Engineer: What surface does this antibody Fv cover on its target, bacterial holo-[acyl-carrier-protein] synthase?

Analyst: A patch of helices and loops beside a strand, with both hydrophobic and charged side chains. All structures and binding outcomes here are computed, not measured.

Engineer: The target sequence is: MLQIHQGVDIVEVTRFKKVFQKNKDLASDVFTEKERAYCLSRKDPYIHFAGRFAAKEACLKALGMGLSTGIDHTLREIEVLASASGKPVLSVKGWAARTSKRQKINQLTVSISHSANYAVATVILVGNKN

The starting binder is: VH: EVQLVESGGGLVQPGRSLRLSCTASGFSSSRNRNSWVRQAPGKGLEWVAEIITQYLRIHTEYAESVKGRFTISRDDSKSIVYLQMNSLRTEDTALYYCTRATRLKSDDQGHYFYAMVVWGKGTTVTVSS VL: DIQMTQSPSSVSASVGDRVTITCRASQSIDPILNWYQQKPGKAPKLLIYAASNLLSGVPSRFSGSGSGTDFTLTISSLQPEDFASYFCQQLLQAPRTFGGGTKVEME

Numbering is sequential along each chain. Binder residues are marked heavy or light, and the rest are the target's.

The first candidate is heavy R57→Y + light A94→F. The arginine, in CDR-H2, forms a salt bridge with D9 and rests against F53, E57 and L67. The alanine, in CDR-L3, has no steady contact. Would this be a step backward?

Analyst: No, a predicted step forward, and it becomes the baseline for further substitutions. The tyrosine lies against L67, and the phenylalanine reaches S68. Added aromatic packing may outweigh the lost salt bridge, though neither substitution can take the credit alone.

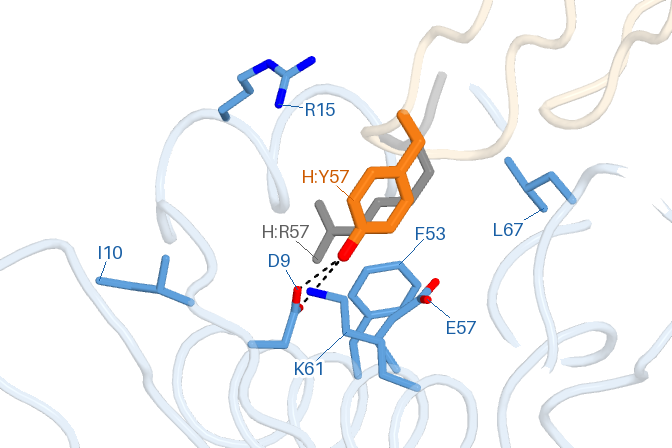
Heavy R57→Y, old side chain gray and new orange, with target residues including D9, F53, E57 and L67 in blue. Each close-up shows one of several predicted models, with close polar atoms joined by dashes; the description keeps to bonds found in a majority of the models.

Engineer: In CDR-H1, heavy R31 pairs with D29 and D72, while light I32 in CDR-L1 touches G70 and I71. Could heavy R31→Y + light I32→L cost some grip?

Analyst: Yes, the modelled grip loosens, so the baseline stays. The tyrosine only grazes D72, and the leucine keeps just I71. Losing two salt bridges at an acidic patch is the likely cause.

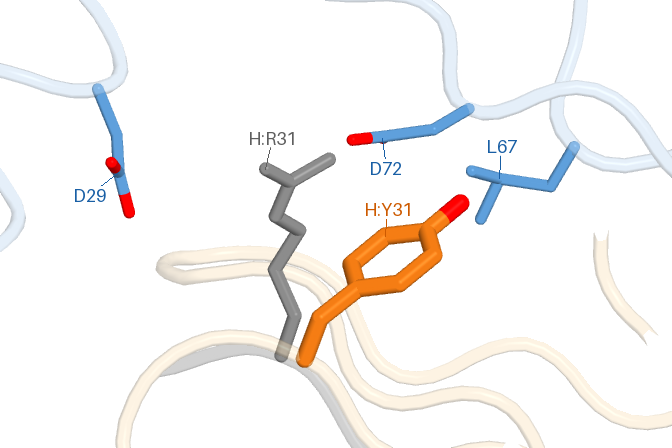
Heavy R31→Y with target D29, L67 and D72.

Engineer: Take heavy Y55→F + light R96→S. The tyrosine sits against L26, V30 and F53 and hydrogen-bonds to D29. The arginine bonds to the S68 backbone. Stronger or weaker?

Analyst: Weaker, by prediction. Phenylalanine keeps the hydrophobic contacts but has no hydroxyl for D29, and the short serine makes no lasting contact. Either missing hydrogen bond could be responsible.

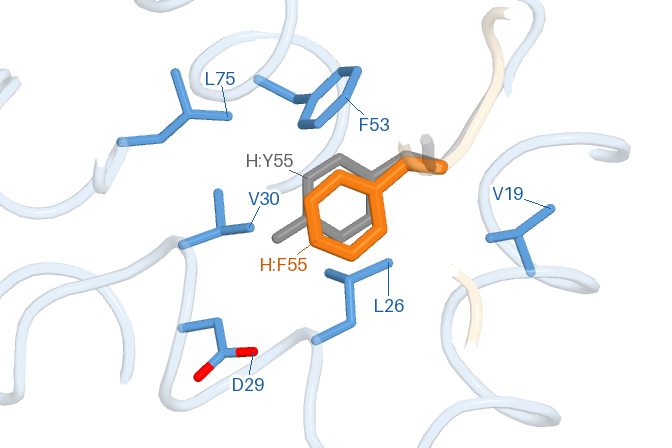
Heavy Y55→F with target L26, D29, V30 and F53.

Engineer: Assume heavy S29→G + heavy Y57→F. The serine just brushes N23, and the tyrosine touches L67. Is binding predicted to drop?

Analyst: Yes, it is predicted to drop. The glycine still brushes N23 and the phenylalanine contacts F53, E57 and L67, but heavy S30 loses its backbone hydrogen bond to N23. A floppier loop or the missing hydroxyl might explain it.

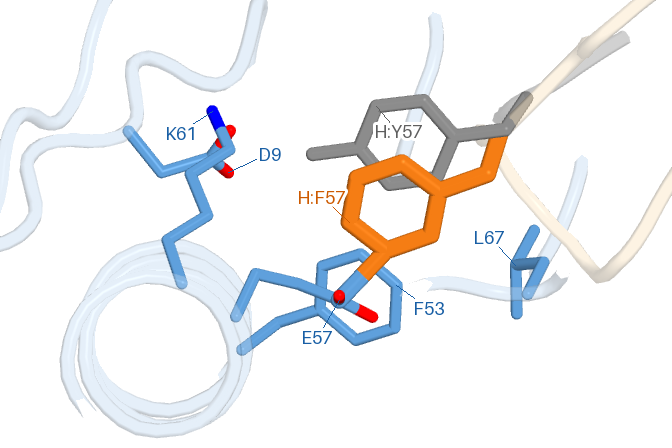
Heavy Y57→F with target D9, F53, E57 and L67.

Engineer: Heavy R33 hydrogen-bonds to the backbone at L67 and T69, and heavy Y57 leans on L67. Would heavy R33→Y + heavy Y57→R set the binder back?

Analyst: Yes, computed binding worsens, and the pose shifts. The restored arginine meets F53 and forms a salt bridge with E57, but the new tyrosine hardly reaches L67. The lost backbone bonds probably help anchor that target loop.

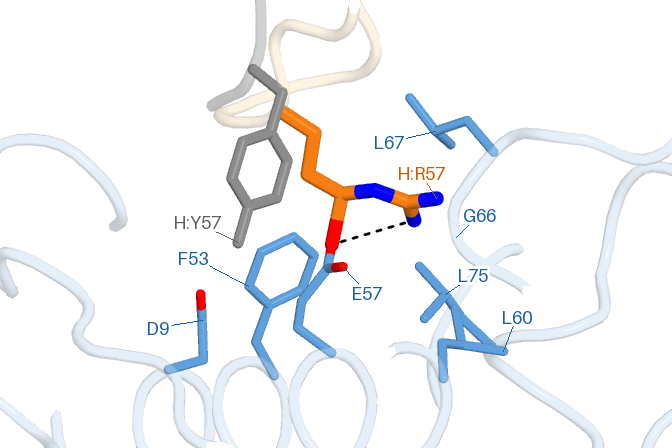
Heavy Y57→R with target F53, E57 and L67.

Engineer: Next is heavy L56→E + heavy G110→H. The leucine nestles among V11, R15, F16, V19 and F53, with a backbone hydrogen bond to R15. The glycine, in CDR-H3, skims E77 and R98. Could the grip suffer?

Analyst: Yes, the predicted grip loosens greatly. Glutamate keeps only V19 and pairs with K22, while histidine grazes H73. A charge seems ill suited to this largely hydrophobic pocket, and a salt bridge apparently cannot repay the lost packing.

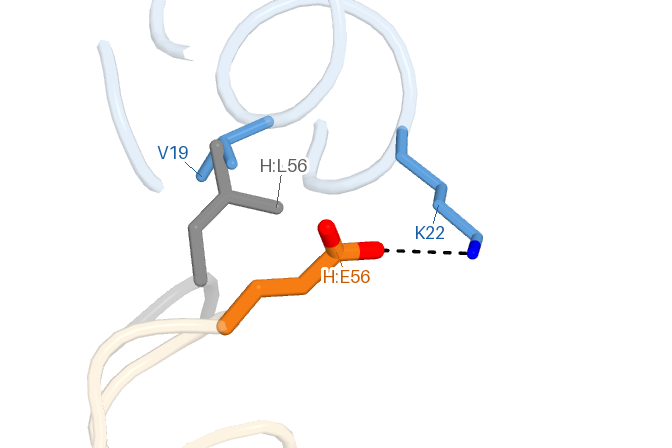
Heavy L56→E, with the old binder laid onto the new pose, beside target V19 and K22.

Engineer: Heavy S29→K + heavy Y57→Q replaces the serine near N23 and the ring on L67. Which word fits, stronger or weaker?

Analyst: Weaker, in the model. Lysine scarcely meets N23, and glutamine lies against E57 and L67. The contacts offer no clear explanation.

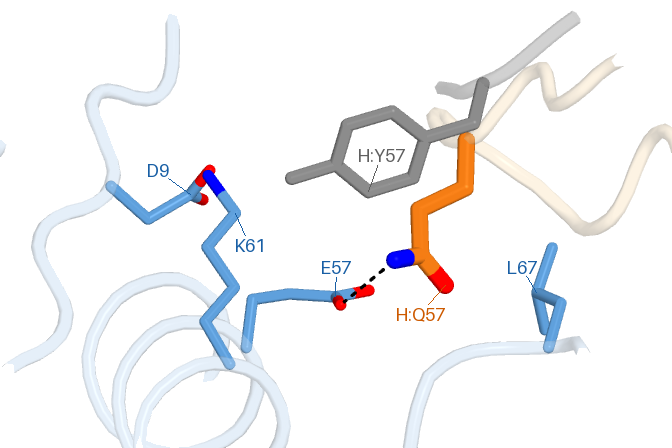
Heavy Y57→Q with target D9, E57, K61 and L67.

Engineer: Suppose heavy L56→Q + light L91→S. The first leucine fills the pocket by F16, and the second bonds backbone to backbone with G70. Is binding expected to fall?

Analyst: Yes, it is expected to fall sharply. Glutamine retains only F16, whereas serine preserves the G70 bond. That points to lost pocket packing, and suggests that even an uncharged polar side chain fits poorly there.

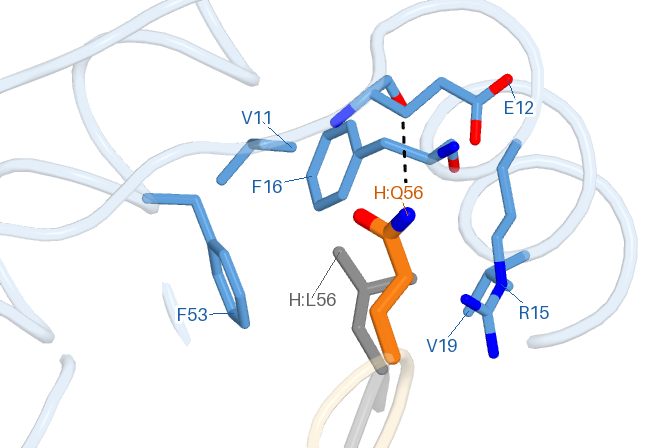
Heavy L56→Q with target V11, R15, F16, V19 and F53.

Engineer: In CDR-H3, heavy R103 forms salt bridges with D29 and D72, and heavy Q109 has a backbone hydrogen bond to R98. Would heavy R103→E + heavy Q109→G be a step backward?

Analyst: Yes, predicted binding worsens. Glutamate puts a negative charge beside D72, and glycine loses hold of R98. Repulsion replacing attraction is a plausible cause, though both changes may contribute.

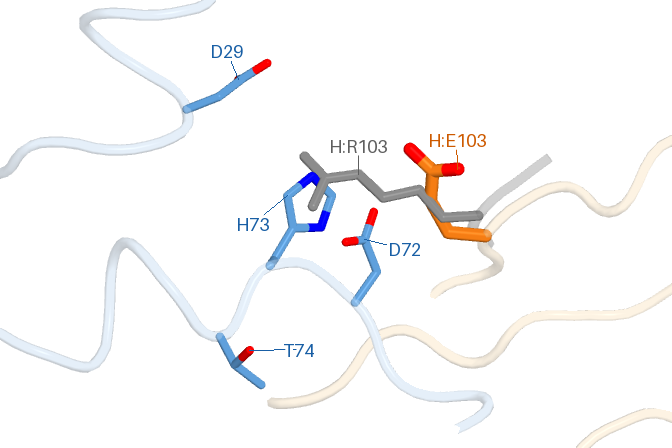
Heavy R103→E with target D29, D72, H73 and T74.

Engineer: Heavy L56→I + heavy F113→K changes the pocket leucine and a ring resting on I71. Could that cost any grip?

Analyst: No, the modelled grip stays about as before, and the baseline is kept. Isoleucine holds the pocket contacts except V11, and lysine still lies against I71. A similar hydrophobe seems acceptable in the pocket, and lysine's long carbon chain may stand in for the ring.

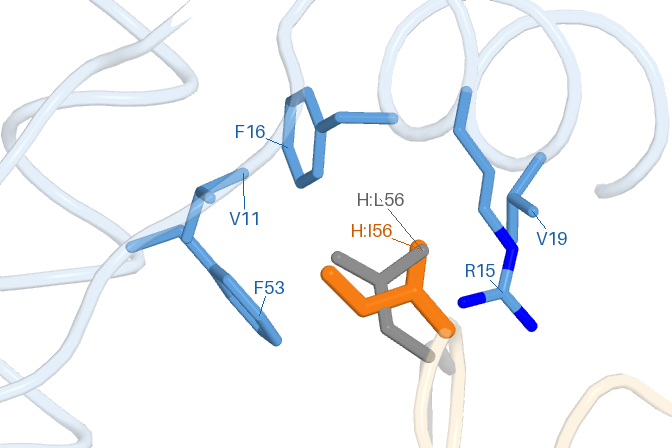
Heavy L56→I with target V11, R15, F16, V19 and F53.

Engineer: Heavy S29→Q + heavy L56→S swaps the serine grazing N23 and that same pocket leucine. Is binding stronger or weaker?

Analyst: Weaker, as computed. Glutamine remains marginal at N23, and the new serine only skims R15, F16, V19 and F53. It is probably too small and polar to fill the space.

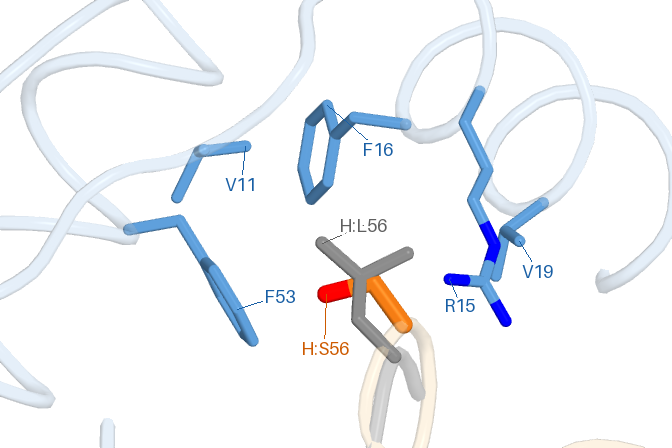
Heavy L56→S with target R15, F16, V19 and F53.

Engineer: Assume heavy Y57→R + light Q93→K. The tyrosine contacts L67, and the glutamine has no regular partner. Is binding predicted to drop?

Analyst: Yes, a drop is predicted. Arginine touches L67 and pairs with E57, while lysine finds no partner. Across the candidates, tyrosine appears to suit this site better than arginine despite the nearby acids, though that swap never occurs alone.

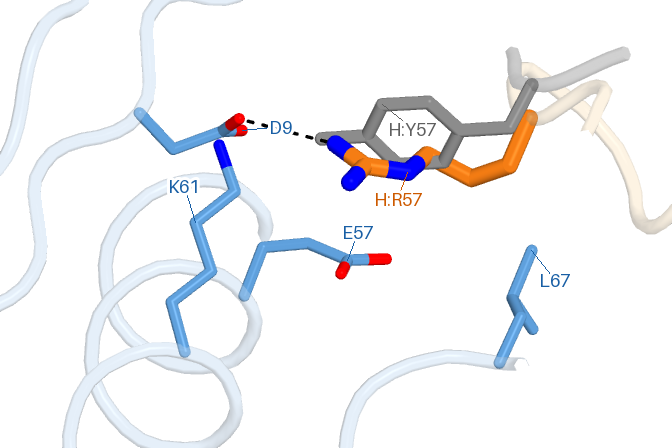
Heavy Y57→R with target D9, E57, K61 and L67.

Engineer: Heavy Q109 has its backbone bond to R98, and light I32 sits on G70 and I71. Would heavy Q109→T + light I32→L be a setback?

Analyst: No, a predicted advance, and the new baseline. Both positions keep their contacts. Elsewhere, heavy S29 and heavy S30 gain hydrogen bonds to D25, as the latter gives up its backbone bond to N23. Those gains may help, but the local contacts don't explain the result. The same leucine also appears in an earlier losing candidate.

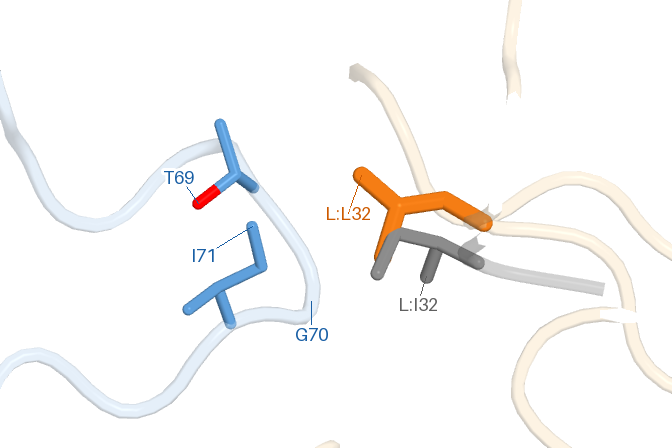
Light I32→L with target T69, G70 and I71.

Engineer: Heavy S28 has no stable contact, and heavy H111 rests on W95. Could heavy S28→T + heavy H111→L loosen the grip?

Analyst: No, the predicted grip tightens, and both are kept. Leucine lies against W95 and also R98, while threonine makes no steady contact. Broader packing on this helix is the likelier reason, although an indirect effect of the threonine is possible.

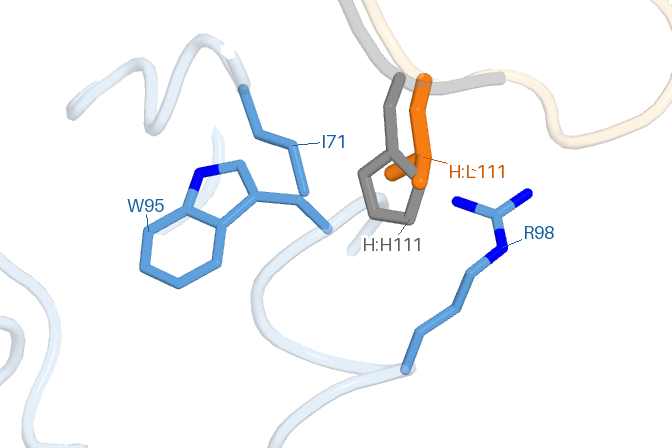
Heavy H111→L with target I71, W95 and R98.

Engineer: Which design comes out best overall?

Analyst: The one carrying heavy S28→T + heavy R57→Y + heavy Q109→T + heavy H111→L + light I32→L + light A94→F. It is predicted to bind far better than the start, with a confidently modelled interface.

Its sequence is: VH: EVQLVESGGGLVQPGRSLRLSCTASGFTSSRNRNSWVRQAPGKGLEWVAEIITQYLYIHTEYAESVKGRFTISRDDSKSIVYLQMNSLRTEDTALYYCTRATRLKSDDTGLYFYAMVVWGKGTTVTVSS VL: DIQMTQSPSSVSASVGDRVTITCRASQSIDPLLNWYQQKPGKAPKLLIYAASNLLSGVPSRFSGSGSGTDFTLTISSLQPEDFASYFCQQLLQFPRTFGGGTKVEME

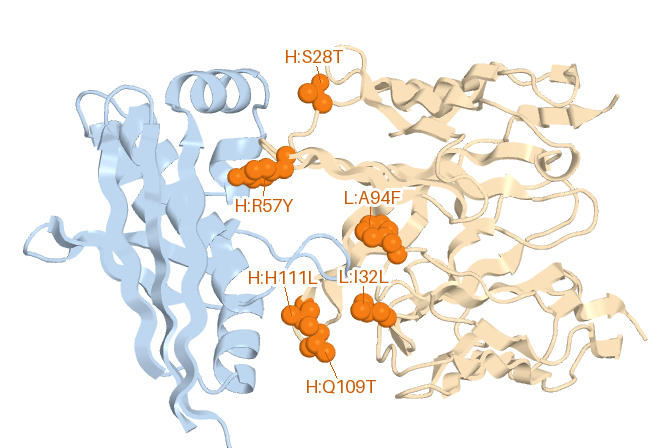
The final complex, target pale blue and binder pale orange, with side chains that differ from the start as orange spheres.

Engineer: So what does this target want from a binder?

Analyst: The substitutions come in pairs, so single-position lessons are inferences. The predictions favor leucine or isoleucine at heavy 56, against F16, V19 and F53. They favor tyrosines on either side, combining packing with hydrogen bonds in the final design: heavy Y55 to D29 and heavy Y57 to D9.

They also favor arginines at heavy 31 and heavy 103, facing the acidic D29 and D72 patch, and at heavy 33 and light 96, holding the target loop's backbone. Hydrophobic light F94 and light L32 cover that loop, while heavy L111 covers W95 and R98.

Above all, the predictions argue against polar or charged residues at heavy 56. They also discourage an acid near D72 and the removal of those tyrosine hydroxyls or anchoring arginines.